Engineer: The target is a MarR family DNA-binding transcriptional regulator from Paenibacillus.

Target sequence: MTSSYAERFQKAITTTNRKIGAMVSHSLNGLTGPQCYLLKLIADEKRATASILADQMEVKPSAITVMLDRLVQNGFVSRMPDANDRRVTLLQLTDKGTEALAKMRTNYTSVLDQLLQQLGENEIERFVQSFEYIAAAAVKLNDHISQNPYKG

Starting minibinder sequence: MTLPEDMTIEEGREFLRLVDENFEAFAAENIEFVLVGSDNPEVERILRLLVRYEAEGEEWLARQ

This is the structural model for those sequences.
Amino acid sequence: MTSSYAERFQKAITTTNRKIGAMVSHSLNGLTGPQCYLLKLIADEKRATASILADQMEVKPSAITVMLDRLVQNGFVSRMPDANDRRVTLLQLTDKGTEALAKMRTNYTSVLDQLLQQLGENEIERFVQSFEYIAAAAVKLNDHISQNPYKG
Amino acid sequence: MTLPEDMTIEEGREFLRLVDENFEAFAAENIEFVLVGSDNPEVERILRLLVRYEAEGEEWLARQ
Repeated sequence: MTSSYAERFQKAITTTNRKIGAMVSHSLNGLTGPQCYLLKLIADEKRATASILADQMEVKPSAITVMLDRLVQNGFVSRMPDANDRRVTLLQLTDKGTEALAKMRTNYTSVLDQLLQQLGENEIERFVQSFEYIAAAAVKLNDHISQNPYKG
Repeated sequence: MTLPEDMTIEEGREFLRLVDENFEAFAAENIEFVLVGSDNPEVERILRLLVRYEAEGEEWLARQ
């Protein structure tokens, strides 16, 4: 029995994404995946505090504090008093933490570029255009479904 | 989730190893969401849950 094109496409996408993730994860510089995600959350938060992060994680502040202490000890995060209320401790990425997050993002695009280079020069353009066409079609289909709320 | 109070130190370390393995498996299929974020609230919830498990496991080990 021959697999459908949809099944082949799904398998290829899943395999590609899984292998990219594995290759990028090897360059975490001693951080666990959850630690990397926590760095991202701190970078995204304009005024990050242990209390805000604990609320987002639905966890006791003491649990987040233990994890933050390790990131501070390893040089990825720093604590500093809030200029407007010195009882409040703000969290920021250090230069090392910022570089680590940026490096992981650059590694993602670098790995993707290397995979695309396995195609011939004209094949890269055709592949990317075809994939973009499918993405646009997916957006249109989703919009159509959303515009028919009573279809059941 | 609440960790058992009678868990051994080795069991606690195994818990953290499993959390990391589950994050790696999830991240391997969803790496862009780890690095950039997601429009999908369920993906964000799973990522936050894995961070929560690591934080709780690390706190538990620190008390031993």

Analyst: All structures and outcomes here come from a prediction model, and real binding may differ.

Engineer: What does R52->V, in the binder's second helix, do?

Analyst: It is expected to reduce affinity. The arginine lies against target M57 and V59, whereas the valine mutant cannot be placed reliably. A short, branched side chain may lack the necessary reach, but that is only an inference.

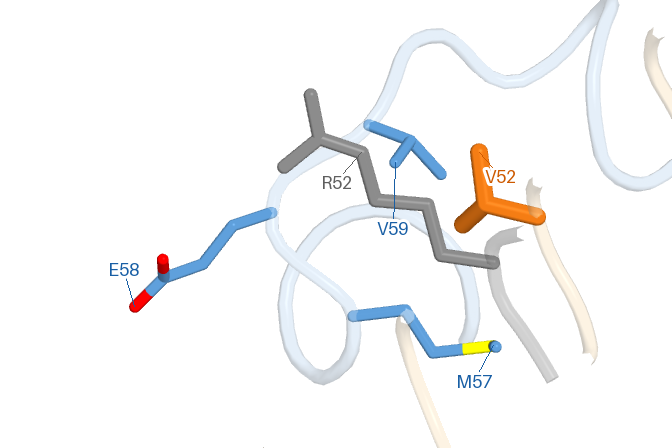
R52->V is shown near target M57, E58 and V59, with the old side chain gray, the new one orange and target residues blue. Dashes in these pictures mark polar contacts in a single prediction; the text goes by what most predictions agree on, which may be fewer bonds.

Engineer: And A28->Q, in the first helix?

Analyst: Predicted affinity is about the same. Alanine touches target R18 and shares a backbone hydrogen bond with it. Glutamine loses that bond but extends to target G21 and A22, perhaps an even trade.

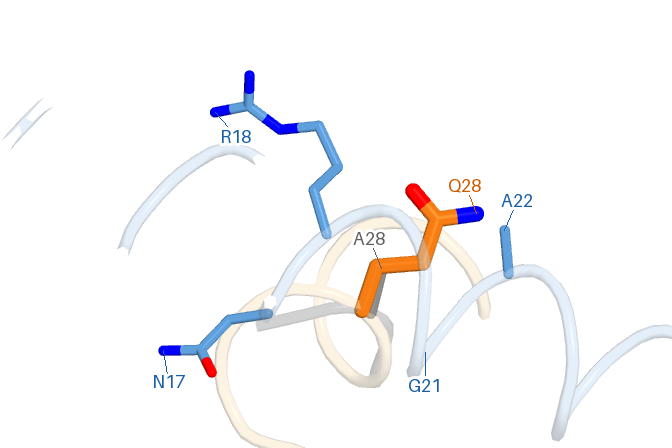
A28->Q is shown with target N17, R18, G21 and A22.

Engineer: What about removing the neighboring charge with E29->Q?

Analyst: The mutant comes out level with the starting design. Both side chains only graze target T14, N17 and R18, so the charge seems to contribute little in this pose.

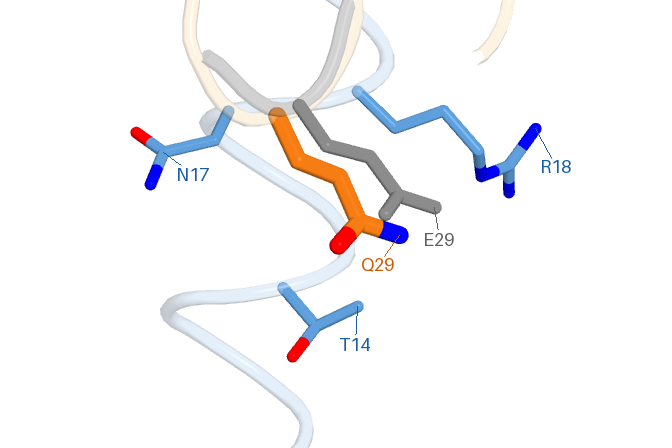
E29->Q appears beside target T14, N17 and R18.

Engineer: How does R48->K fare in the second helix?

Analyst: The prediction hardly moves. Lysine rests on target M57 as arginine does, and either one's hydrocarbon stem can probably supply that contact.

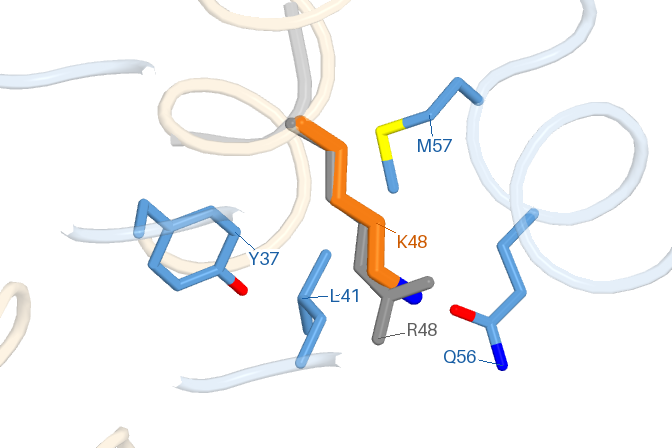
R48->K is shown with target Y37, L41, Q56 and M57.

Engineer: One turn along, what happens with V51->F?

Analyst: No real change in affinity is expected. Valine sits among target P34, Y37, M57 and M67, and phenylalanine exchanges Y37 for L38 and I64. Elsewhere, binder A28 loses target R18, and binder E54 fits less closely against target T32. Those losses may cancel the added hydrophobic contact.

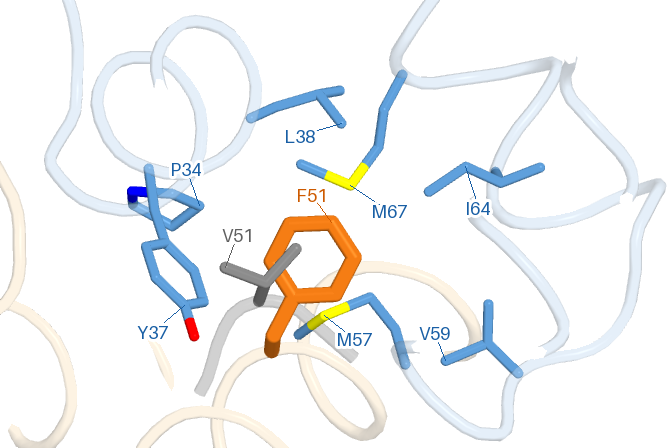
V51->F is shown among target P34, Y37, L38, M57, I64 and M67.

Engineer: What does a charge reversal, E59->R, do late in that helix?

Analyst: It comes out behind in the prediction. Glutamate hydrogen-bonds to target S62 and touches A63 and V66. The arginine mutant has no dependable modelled arrangement, so repulsion from nearby target K60 is just a possibility.

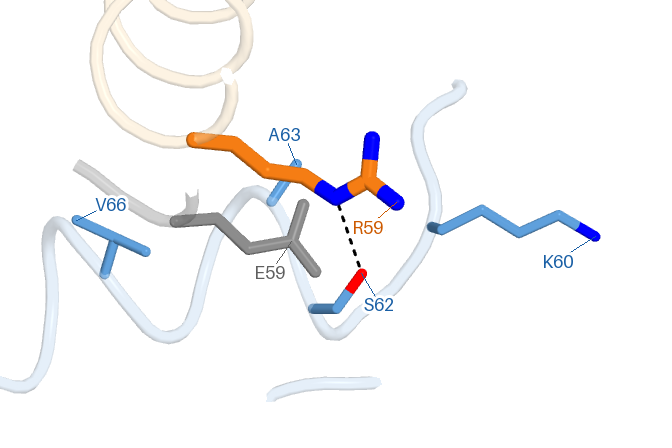
E59->R appears with target K60, S62, A63 and V66.

Engineer: And an uncharged residue there, E59->V?

Analyst: That is also expected to reduce affinity, and its placement is again uncertain. Valine offers neither the negative charge nor a side-chain hydrogen bond to target S62, and this mutant cannot tell us which matters.

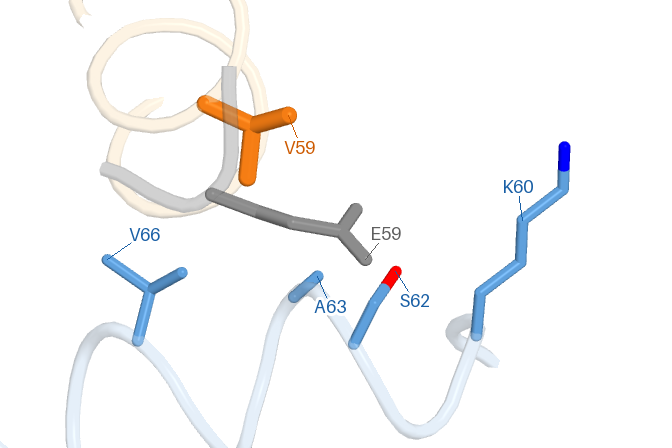
E59->V appears with target K60, S62, A63 and V66.

Engineer: Back in the first helix, how about V36->Y?

Analyst: This substitution is expected to enhance affinity, and the mutant becomes the incumbent. Valine only brushes target K40, while tyrosine lies against target R105 and Y108. The large ring plausibly covers surface that valine cannot reach, outweighing the contacts lost between binder F23 and target Y37 and between binder A28 and target R18.

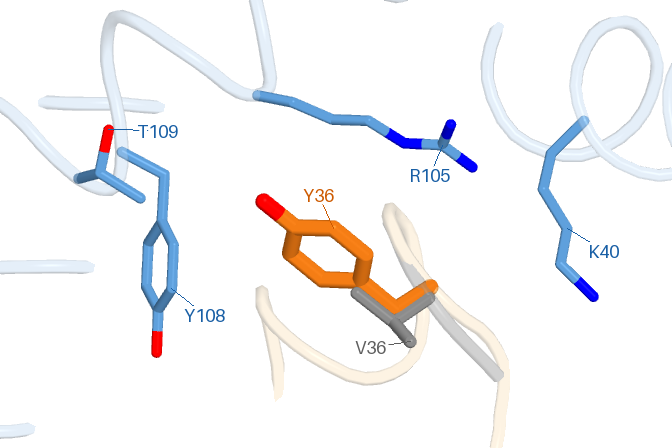
V36->Y is shown with target K40, R105, Y108 and T109.

Engineer: With Y36 in the binder, what does L50->F do in the second helix?

Analyst: It comes out ahead in the prediction and is carried forward. The contacts don't explain why: both residues merely skim target P34, and binder V51 loses touch with target Y37.

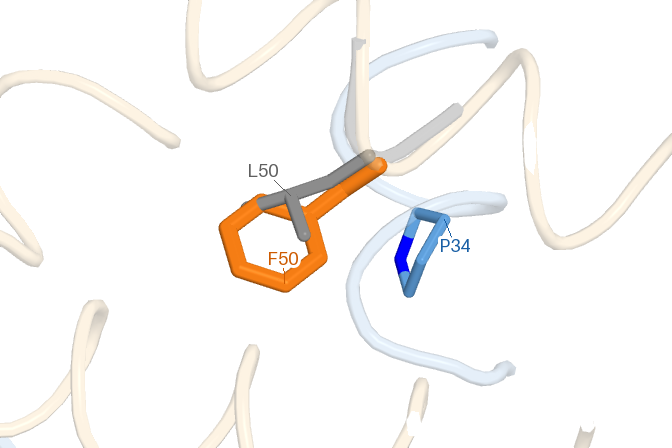
L50->F is shown beside target P34.

Engineer: So the incumbent carries V36->Y/L50->F. What about adding I31->M in the first helix?

Analyst: The prediction is essentially a tie. Methionine keeps isoleucine's contacts with target G21, V24 and Y108 and adds S25, but binder Y36 slips off target Y108. Either hydrophobic residue seems to fit, and the incumbent keeps isoleucine.

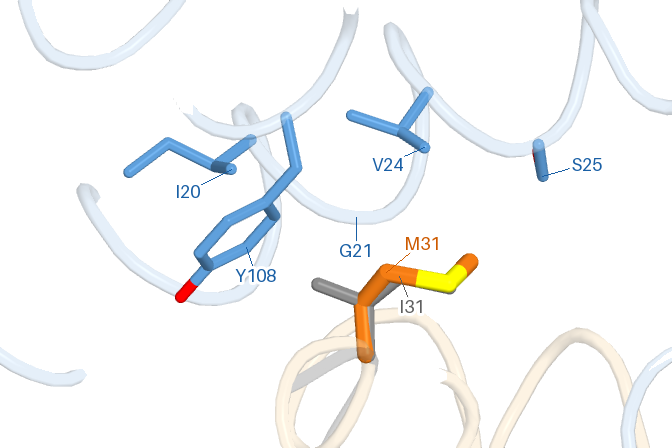
I31->M appears among target I20, G21, V24, S25 and Y108.

Engineer: Returning to binder position 52, how does R52->Y compare?

Analyst: It falls far behind in the prediction. Tyrosine touches target V59 just as the incumbent's arginine does, but binder A55 loses target I64 and binder E56 loses target V59. The ring may unsettle its neighbors. Since valine also trails, arginine's flexible length or its charge may matter here.

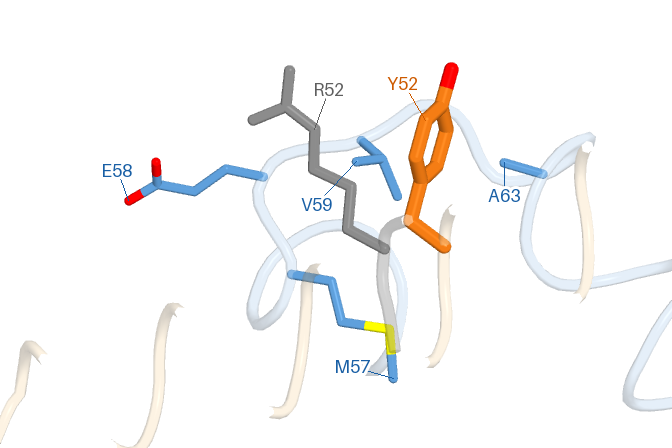
R52->Y is shown with target M57, E58, V59 and A63.

Engineer: What about E32->F, in the first helix?

Analyst: Affinity is expected to drop. Glutamate and phenylalanine both lean on target Y108, so the contacts offer no clear reason.

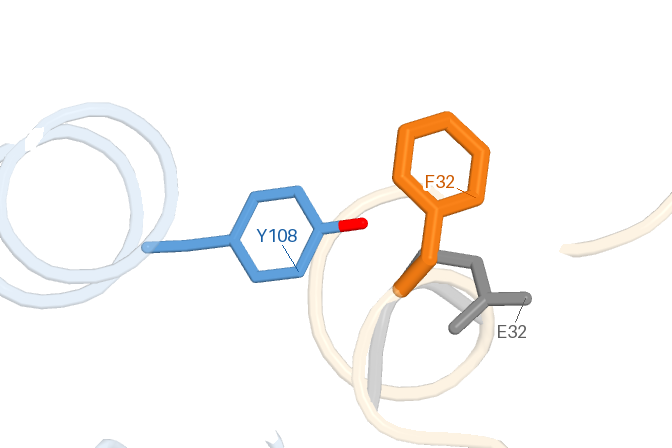
E32->F is shown beside target Y108.

Engineer: And A55->D, in the second helix?

Analyst: It is expected to reduce affinity sharply. Alanine nestles against target A63, I64 and M67. Aspartate keeps those contacts and adds a hydrogen bond to the I64 backbone, yet binder E56 loses target V59, and binder E59 separates from target S62, hydrogen bond included. Fitting a larger, charged group into this nonpolar spot probably costs more than the new bond repays.

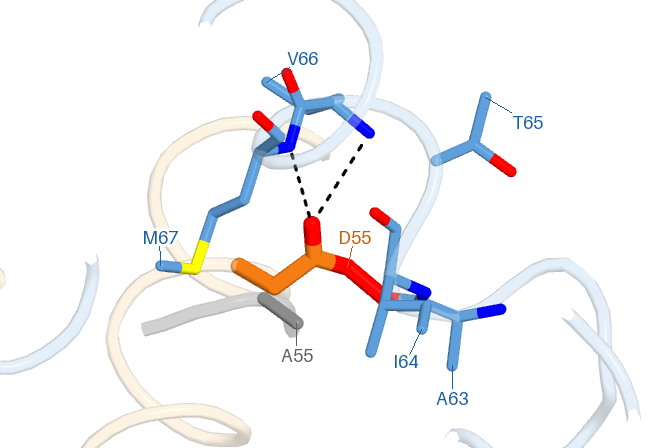
A55->D appears with target A63, I64, T65, V66 and M67.

Engineer: What does shortening an acid, E59->D, do?

Analyst: Predicted affinity holds about steady, and glutamate stays. Aspartate still touches target A63 and V66 but makes no bond to S62. Taken with the arginine and valine mutants, this suggests that the negative charge matters more than that hydrogen bond.

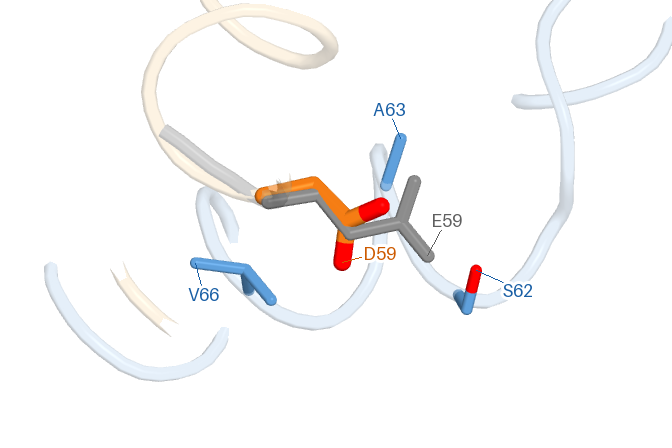
E59->D is shown with target S62, A63 and V66.

Engineer: How does L35->F fare in the first helix?

Analyst: The prediction puts it behind the incumbent. Leucine fits against target M104, R105 and Y108, and its backbone hydrogen-bonds to R105. Phenylalanine retains only Y108. Binder E32 and Y36 also lose target Y108, and binder I31 loses target G21. Although binder D20 reaches target T32 and binder E24 bonds to target S25, the ring seems to shift the helix into a poorer fit.

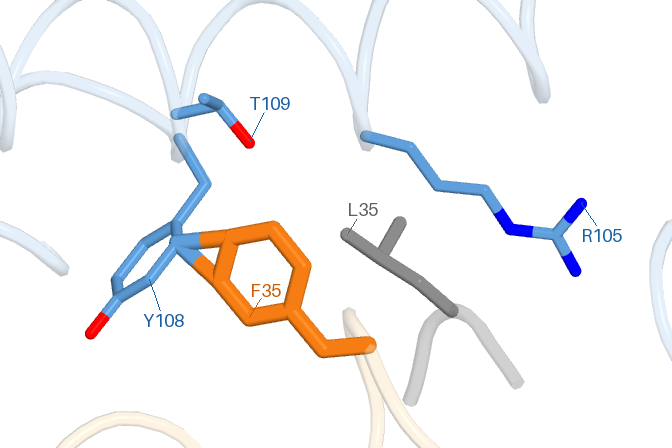
L35->F is shown near target R105, Y108 and T109, with the old binder laid onto the new pose.

Engineer: What happens with E54->L, in the second helix?

Analyst: It is expected to reduce affinity. Glutamate hydrogen-bonds to target T32 and lies against T32, P34 and M67, while leucine keeps only P34. The site appears to suit a long side chain with a polar tip that can meet the threonine hydroxyl.

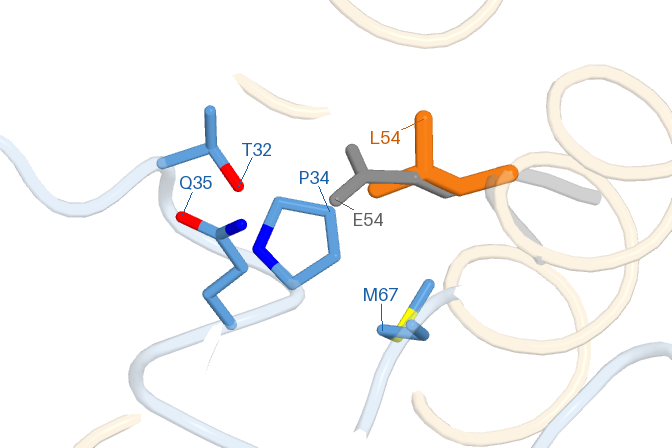
E54->L appears with target T32, P34, Q35 and M67.

Engineer: And F33->A, in the first helix?

Analyst: That mutant comes out ahead in the prediction and becomes the incumbent. Phenylalanine scarcely reaches target Y37, and alanine has only glancing contact with target Y37 and K40, which leaves the gain unexplained.

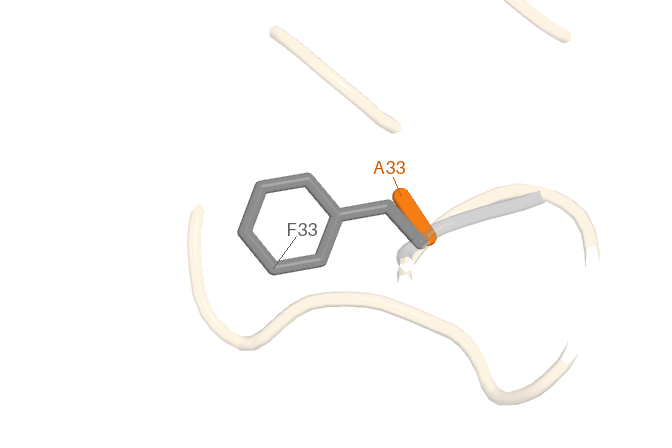
The binder's F33->A substitution is shown in close-up.

Engineer: Which design ranks best overall?

Analyst: The one carrying F33->A/V36->Y/L50->F. It comes out far ahead of the starting design in the prediction, with a confidently modelled interface.

Its sequence: MTLPEDMTIEEGREFLRLVDENFEAFAAENIEAVLYGSDNPEVERILRLFVRYEAEGEEWLARQ

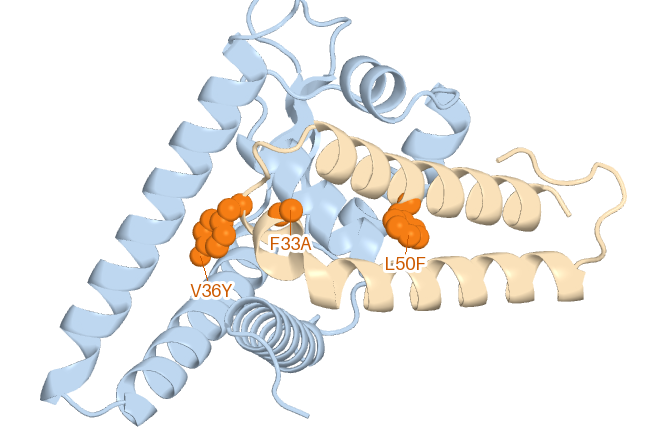
The whole final complex shows the target in pale blue, the binder in pale orange and the substituted side chains as orange spheres.

Engineer: What does this target want from a binder?

Analyst: On the binder's first helix, the predictions favor hydrophobic side chains around target R105 and Y108: isoleucine or methionine at 31, leucine at 35 and tyrosine at 36. At the edge of the interface they prefer binder A33 and F50, for unclear reasons.

On the second helix, they favor a nonpolar residue at 51 and a small alanine at 55, both facing target M67. Around these, binder R52 rests on target V59, binder E54 bonds to target T32, and an acid suits binder position 59. The best design also pairs binder F23 with target P34, binder E44 and L47 with target Y37, and binder E58 with target R70, though no mutant tests these.

The predictions disfavor phenylalanine at binder positions 32 and 35, valine or tyrosine at 52, leucine at 54, aspartate at 55, and losing the acid at 59. The steepest predicted penalties, for R52->Y and A55->D, both come with lost neighboring contacts along the target stretch from V59 to I64.